Side-chain requirements of a nanobody interface with a chagasin-domain protein

A leucine on a β-strand of the target lies beneath two loops of the starting nanobody, CDR1 and CDR3, in a site that combines hydrophobic strand residues with polar and charged loops. The target is a proteinase inhibitor I42 chagasin domain-containing protein from Phnomibacter, possibly a single domain of it.

Target sequence: MRITLHIGESKTILLQKEAVGGYNWQLQNPDEESLQISTSILPAKSKVIGAGAVLEVKITATKKGTFLLLATYCRSWEKQAAKVQQYEVVVL

Starting nanobody: QVQLVESGGGLVQAGGSLRLSCVVSGSISSSYFAGWYRQAPGKQRELVAAITSSGIIFYVDSVKGRFTISKDNAKKTVYLQMNSLKPEDTADYFCNLPSGRGGNRLVWGQGTQVTVSS

Modelled complex:
């Protein structure tokens, strides 16, 4: 997935998180001098037991470049991810 | 710029094995992650396996238990060991090792062809 930003612009990404199984999304900032990344957890709209949550990822561009982000969906005690999401961030 | 050369592909019968190599002209220890991708004729390039700098590994479901991604920082090489190959694994295989610095671009090599006959 490609995201194009100008310096000072932001984009929000939503990642679904299951309520059970111990899986969480992990995303590291590839370049803290060029991108600001913040995350927060939003509850699912459904109040059904076992309903998941949403990880909100806000990406703010501060320097030009091309950055490839990888989000991994993984249990904290395991080294193998169940899912990944890849983003190409182009800052103009 | 980082340059990538894939090798190790070929023609193999179903059930056989191949080891792909991706030799990188820069340091791979500074890369955010390493990925192997494949592209079958008429399809888009898809991620097959990845290994992050923190050691998290991903495989698509169709290759779990059969493929193993690894890297050797000293040799500047990323590997894909492919066992129990199936005809559906037939594709061009590409590696990519993105880094975060602003001069880095997504540059694809020519890839290495894997053909699995039944």

Residues are numbered sequentially along each chain, without an antibody numbering scheme. All structures and binding changes are computed by a predictive model rather than measured. Each variant is built on and compared with the reference, the best design up to that point.

The first variant combines Tyr32Phe in CDR1 with Ile56Met in CDR2. Tyr32 rests against target Gln28, Pro30, Leu69 and Leu70 and hydrogen-bonds to the Leu70 backbone, while Ile56 meets target Thr72, Cys74, Lys79 and Ala81. The pair is predicted to diminish binding. Phe32, lacking the hydroxyl, makes no lasting contact, and Met56 leaves target Thr72 for Glu78 and Gln80. Either change could be responsible.

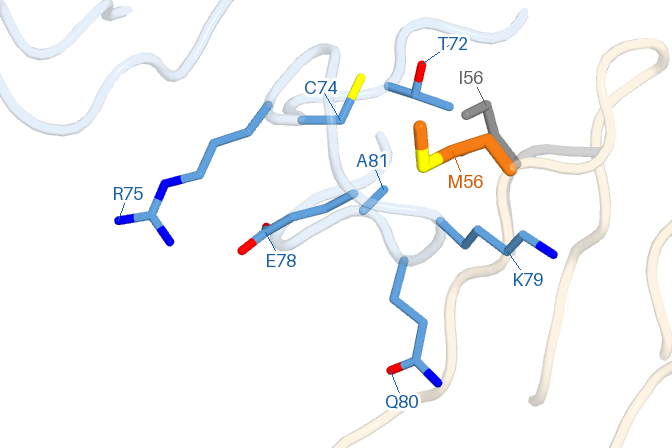
Ile56Met near target Thr72, Cys74 and Lys79, with the old side chain gray, the new one orange and target residues blue. The close-ups each come from a single predicted structure, whose polar contacts are dashed; the text counts only contacts that most of the models share.

Ile56Phe enlarges the same isoleucine and is paired with Thr52Ser, at a CDR2 residue that only grazes target Leu70 and Thr72. Together they are predicted to diminish binding greatly. The model cannot place this nanobody reliably; the aromatic ring may fit poorly, although the serine's part is unknown.

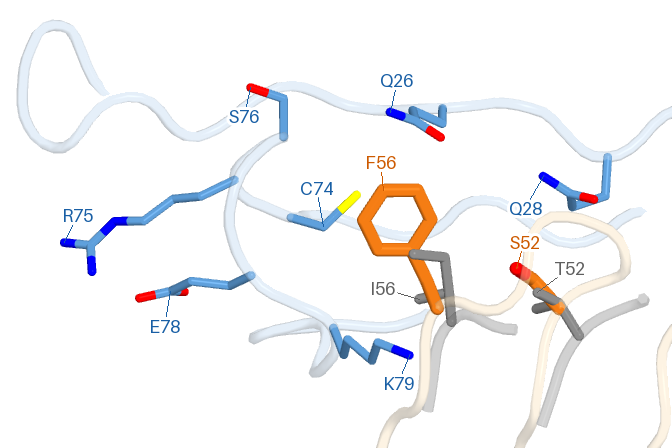
Ile56Phe and Thr52Ser near target Gln28, Cys74 and Lys79.

Gly100Leu adds a side chain in CDR3, where the glycine brushes target Pro30 and Asp31. Predicted binding is essentially unchanged. The leucine finds no consistent partner, so it apparently adds nothing in this pose.

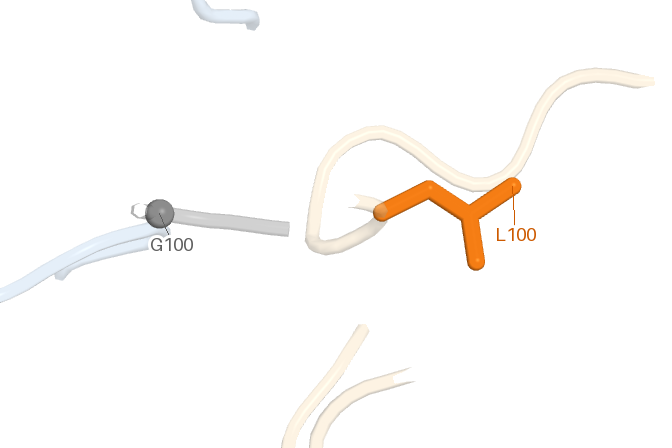
Gly100Leu, with no target residue close enough to be drawn.

Tyr32Ile replaces the ring that lies across target Gln28, Pro30, Leu69 and Leu70. This mutation is predicted to leave binding about the same. Ile32 touches target Gln28, Asn29 and Pro30 without the hydrogen bond to Leu70, which suggests that the bond is dispensable.

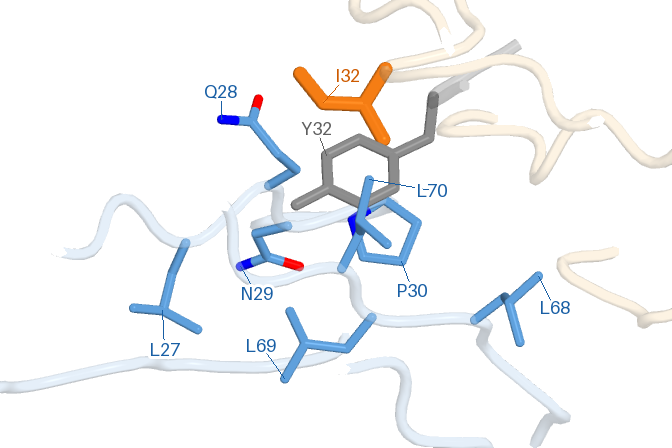
Tyr32Ile beside target Gln28, Asn29, Pro30 and Leu70.

Phe58Leu alters a CDR2 residue lying on target Ala81, Lys83 and Val84, and the accompanying Arg101Asn alters a CDR3 residue at the fringe of target Asp31. The combination is predicted to diminish binding sharply, and no dependable pose emerges. Leucine may cover the strand less well than a flat ring, but the arginine is lost too.

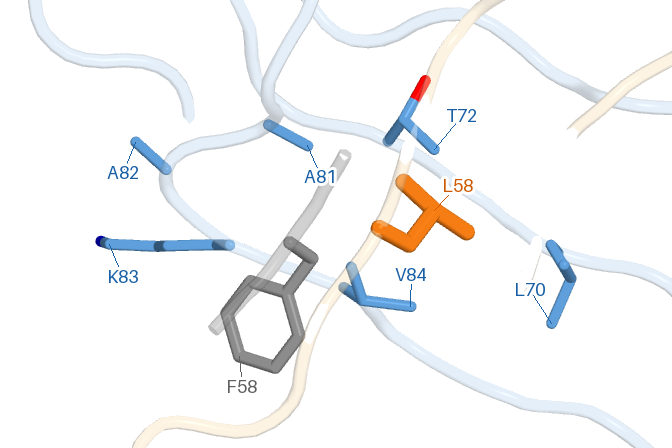
Phe58Leu near target Ala81, Lys83 and Val84.

Phe58Gln puts a polar side chain on that same patch, alongside Gly102Asn at a glycine in marginal contact with target Asp31 and Phe67. Again the variant is predicted to diminish binding greatly, leaving the pose uncertain. Both variants at position 58 are consistent with a need for the ring, though neither isolates it.

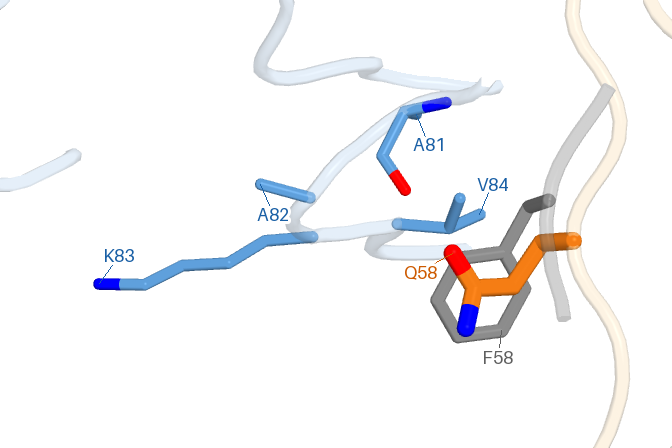
Phe58Gln beside target Ala81, Ala82, Lys83 and Val84.

Pro98Arg replaces a CDR3 proline that sits against target Leu68. It is predicted to boost binding, and the variant becomes the reference. Arg98 keeps the Leu68 contact and hydrogen-bonds to target Gln86, probably because its long aliphatic stem can lie on the leucine while its polar tip reaches further. The pose shifts: binder Tyr37 releases Gln86, Phe33 trades Leu68 for Gln86, and Ser31 and Thr52 settle on target Pro30 and Leu70, respectively.

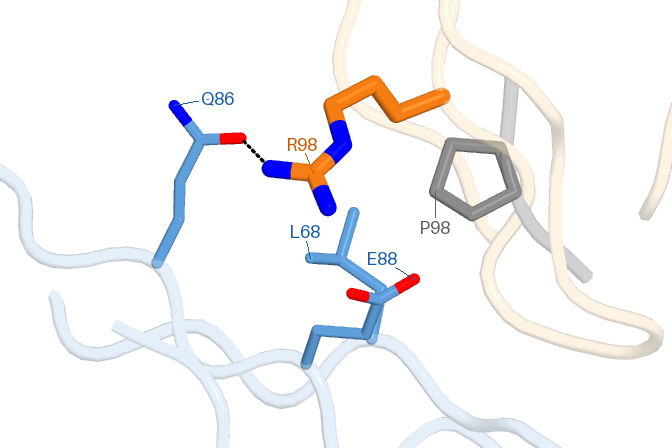
Pro98Arg with target Leu68, Gln86 and Glu88.

Gly100Asn changes a glycine that, in the new reference, shares a backbone hydrogen bond with target Leu68. This is predicted to diminish binding severely, and the complex is no longer modelled with confidence. Since leucine was tolerated here earlier, the sensitivity may belong to the shifted pose, where the backbone lies against the target strand.

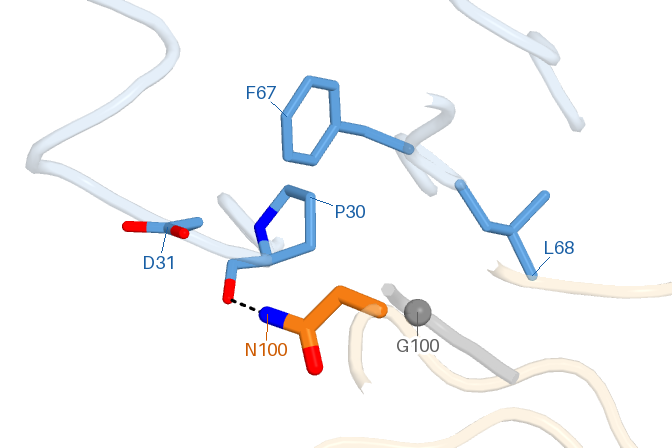
Gly100Asn near target Pro30, Asp31, Phe67 and Leu68.

Ile56Leu moves the branch point of a side chain now touching target Thr72, Cys74 and Lys79. Small as it is, the mutation is predicted to diminish binding greatly, with no reliable pose. Hydrophobicity alone seems insufficient: isoleucine's β-branched shape may matter, which also fits the methionine and phenylalanine variants.

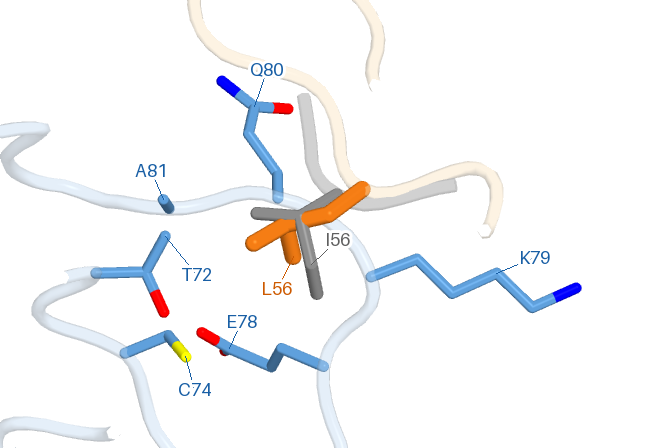
Ile56Leu beside target Thr72, Cys74 and Lys79.

Gly100Leu returns, this time with Arg101Gly. In the reference, Gly100 bonds to the backbone of target Leu68 and Arg101 forms a salt bridge with target Asp31. The two mutations are predicted to diminish binding markedly. Leu100 touches target Gln28 and Leu68, but the backbone bond, the salt bridge and the link from Arg98 to target Gln86 all disappear. The added hydrophobic contact apparently cannot replace them.

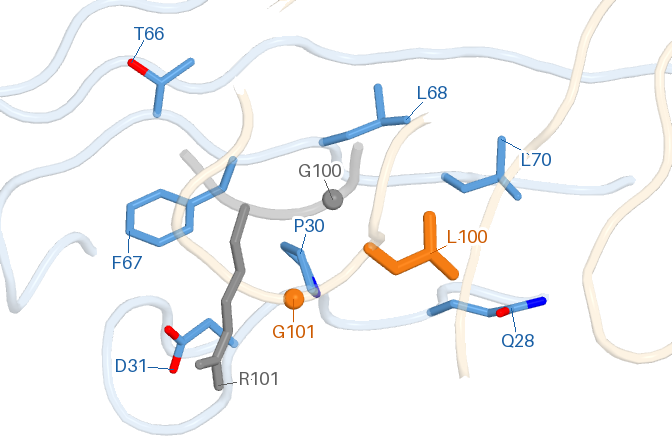
Gly100Leu and Arg101Gly near target Gln28, Asp31 and Leu68.

Phe33Trp enlarges a CDR1 ring that contacts target Leu70 and Gln86. The larger ring is predicted to diminish binding substantially. Trp33 keeps both partners and adds Leu68, including a hydrogen bond to its backbone, yet Arg98 loses its bond to Gln86 and Arg101 its packing against target Asp31. A local gain seems to come at the expense of CDR3.

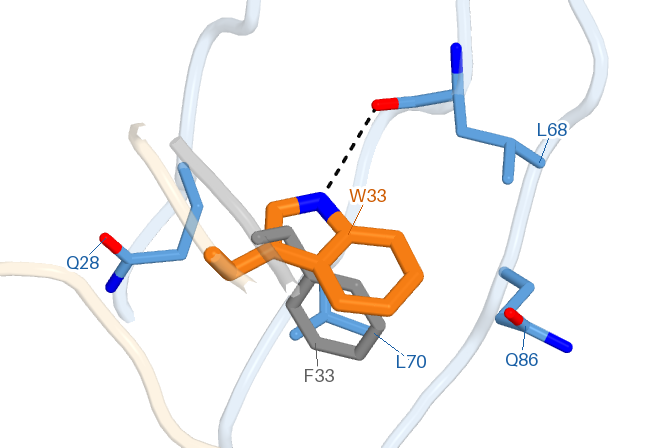
Phe33Trp among target Gln28, Leu68, Leu70 and Gln86.

Arg98Glu reverses the charge of the residue spanning target Leu68 and Gln86. The reversal is predicted to diminish binding greatly. Glu98 retains only Leu68, and the pose shifts, handing Gln86 back to binder Tyr37. Glutamate may be too short to bridge the two, and its charge may suit the nearby target Glu88 poorly.

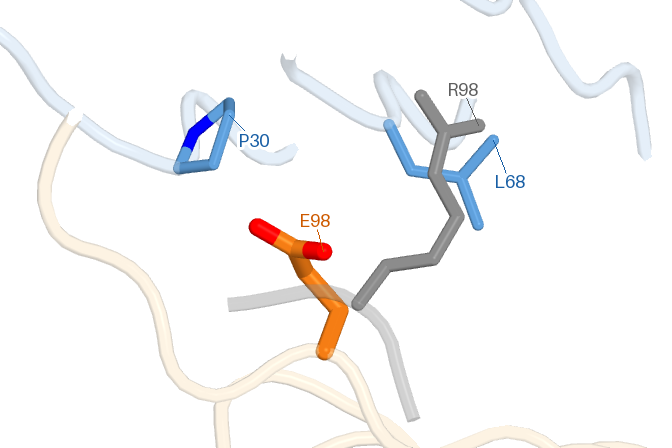
Arg98Glu near target Pro30 and Leu68.

Ser99Leu and Gly100Tyr add bulk where Ser99 skims target Leu68 and Gly100 bonds to its backbone. They are predicted to diminish binding steeply, and no trustworthy pose results. Crowding against the strand is plausible, although it cannot be assigned to either mutation.

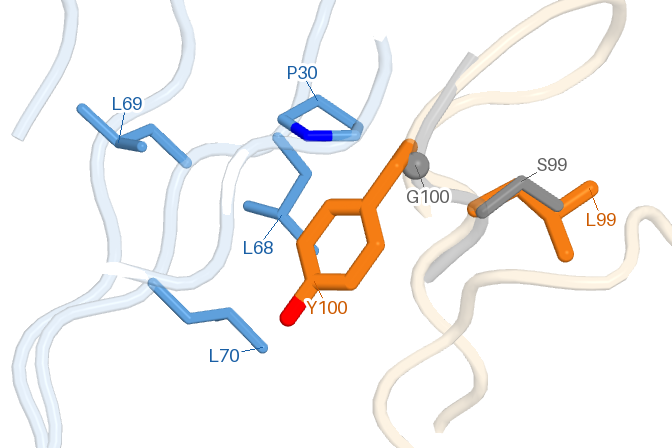
Ser99Leu and Gly100Tyr near target Pro30, Leu68 and Leu70.

Arg101Tyr exchanges the salt-bridge partner of target Asp31 for a neutral aromatic residue. On its own it is predicted to diminish binding greatly, and the nanobody's position becomes uncertain. Loss of the charge pair is the likely reason, consistent with the variants carrying asparagine or glycine here.

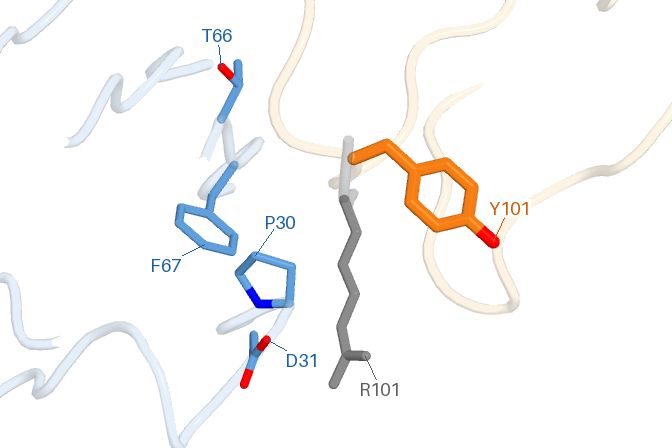
Arg101Tyr near target Pro30, Asp31 and Phe67.

Ser54Gly and Ser99Gly trim two serines, the former lightly touching target Gln28 and Lys79, the latter target Leu68. This pair is predicted to diminish binding heavily, without a well-defined pose. Such faint contacts do not explain the result; greater loop flexibility is one possibility.

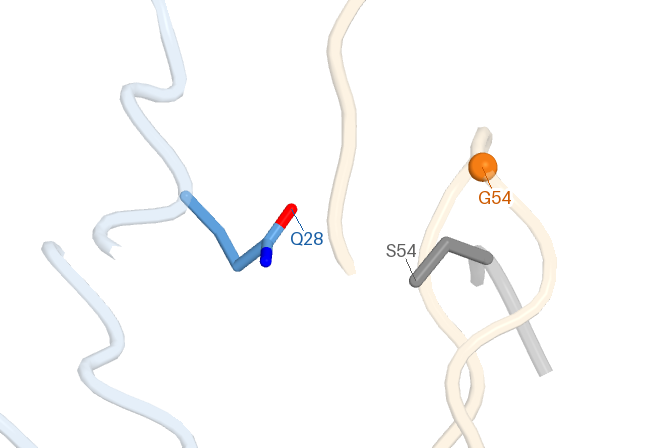
Ser54Gly beside target Gln28.

Arg98Glu is next combined with Gly100Met, changing the residues that hydrogen-bond to target Gln86 and the Leu68 backbone, respectively. The variant is predicted to diminish binding greatly. Glu98 now bonds to the Leu68 backbone, but Met100 has no stable contact and Arg101 stops packing against target Asp31. Because Arg98Glu alone is already costly, the methionine's effect is unclear.

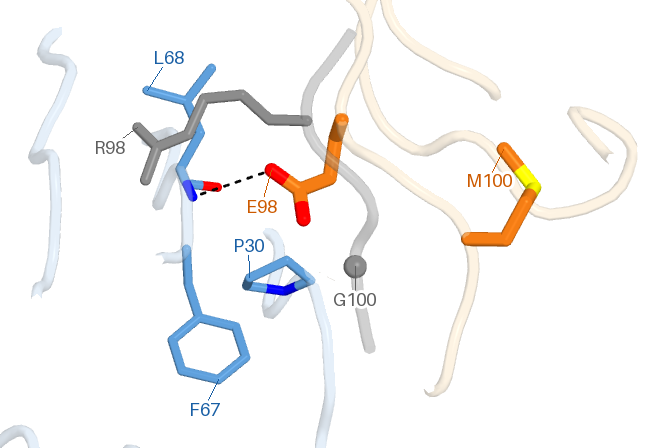
Arg98Glu and Gly100Met near target Pro30, Phe67 and Leu68.

Tyr59Asn shortens a CDR2 residue that leans on target Gln80. Little change in binding is predicted, and the reference stands. Asn59 hydrogen-bonds to Gln80, as does the backbone of binder Ile57, so polar contacts appear to compensate for the ring.

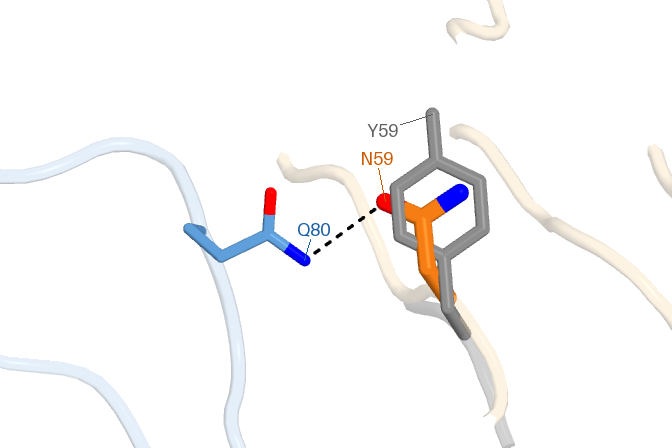
Tyr59Asn beside target Gln80.

Ile57Thr is paired with Gly103Asn. Ile57 makes backbone hydrogen bonds with target Lys79 and Ala81, whereas Gly103 has only fleeting contact with target Thr66. These mutations are predicted to boost binding, and both are carried forward. Thr57 preserves the backbone bonds, binder Ser54 gains a hydrogen bond to Lys79, and Asn103 has no persistent partner. Threonine keeps a strand-favoring β-branch and may suit these polar surroundings, but neither mutation can be credited separately.

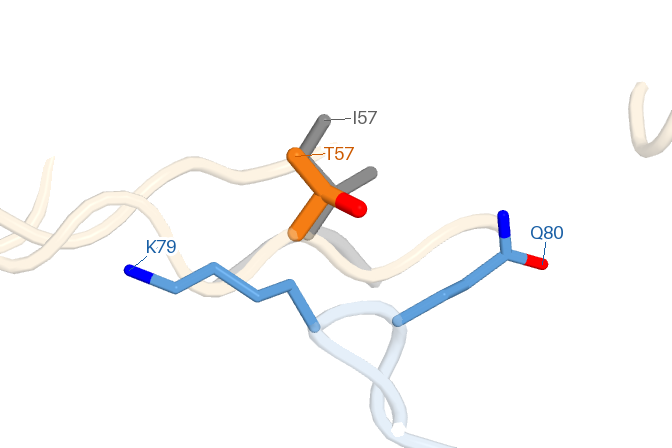
Ile57Thr near target Lys79 and Gln80.

This last variant, carrying Ile57Thr, Pro98Arg and Gly103Asn, is the best overall. It is predicted to bind far better than the starting nanobody, although its modelled interface is only moderately confident.

Final nanobody: QVQLVESGGGLVQAGGSLRLSCVVSGSISSSYFAGWYRQAPGKQRELVAAITSSGITFYVDSVKGRFTISKDNAKKTVYLQMNSLKPEDTADYFCNLRSGRGNNRLVWGQGTQVTVSS

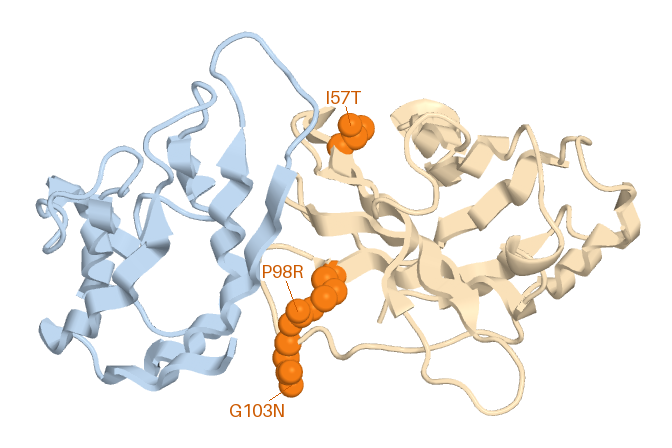
The final complex, with the target pale blue, the nanobody pale orange and side chains that differ from the start as orange spheres.

The predictions favor a binder that holds this target through backbone hydrogen bonds on both sides of a hydrophobic center. In CDR3, arginine at 98 spans target Leu68 and Gln86, arginine at 101 pairs with target Asp31, and glycines at 100 and 102 bond to the backbones of target Leu68 and Thr66. In CDR2, a β-branched residue at 57 bonds to the backbones of target Lys79 and Ala81, isoleucine at 56 fits target Thr72 and Cys74, and phenylalanine at 58, never varied alone, covers target Ala82 to Val84. Between them, binder Phe33 lies on target Leu70, Val84 and Gln86.

Binder positions 32 and 59 appear more forgiving, accepting isoleucine and asparagine, respectively. The predictions argue against an acidic residue at 98, loss of the positive charge at 101, tryptophan at 33, even a conservative replacement at 56, and a side chain at 100 once CDR3 lies against the target strand.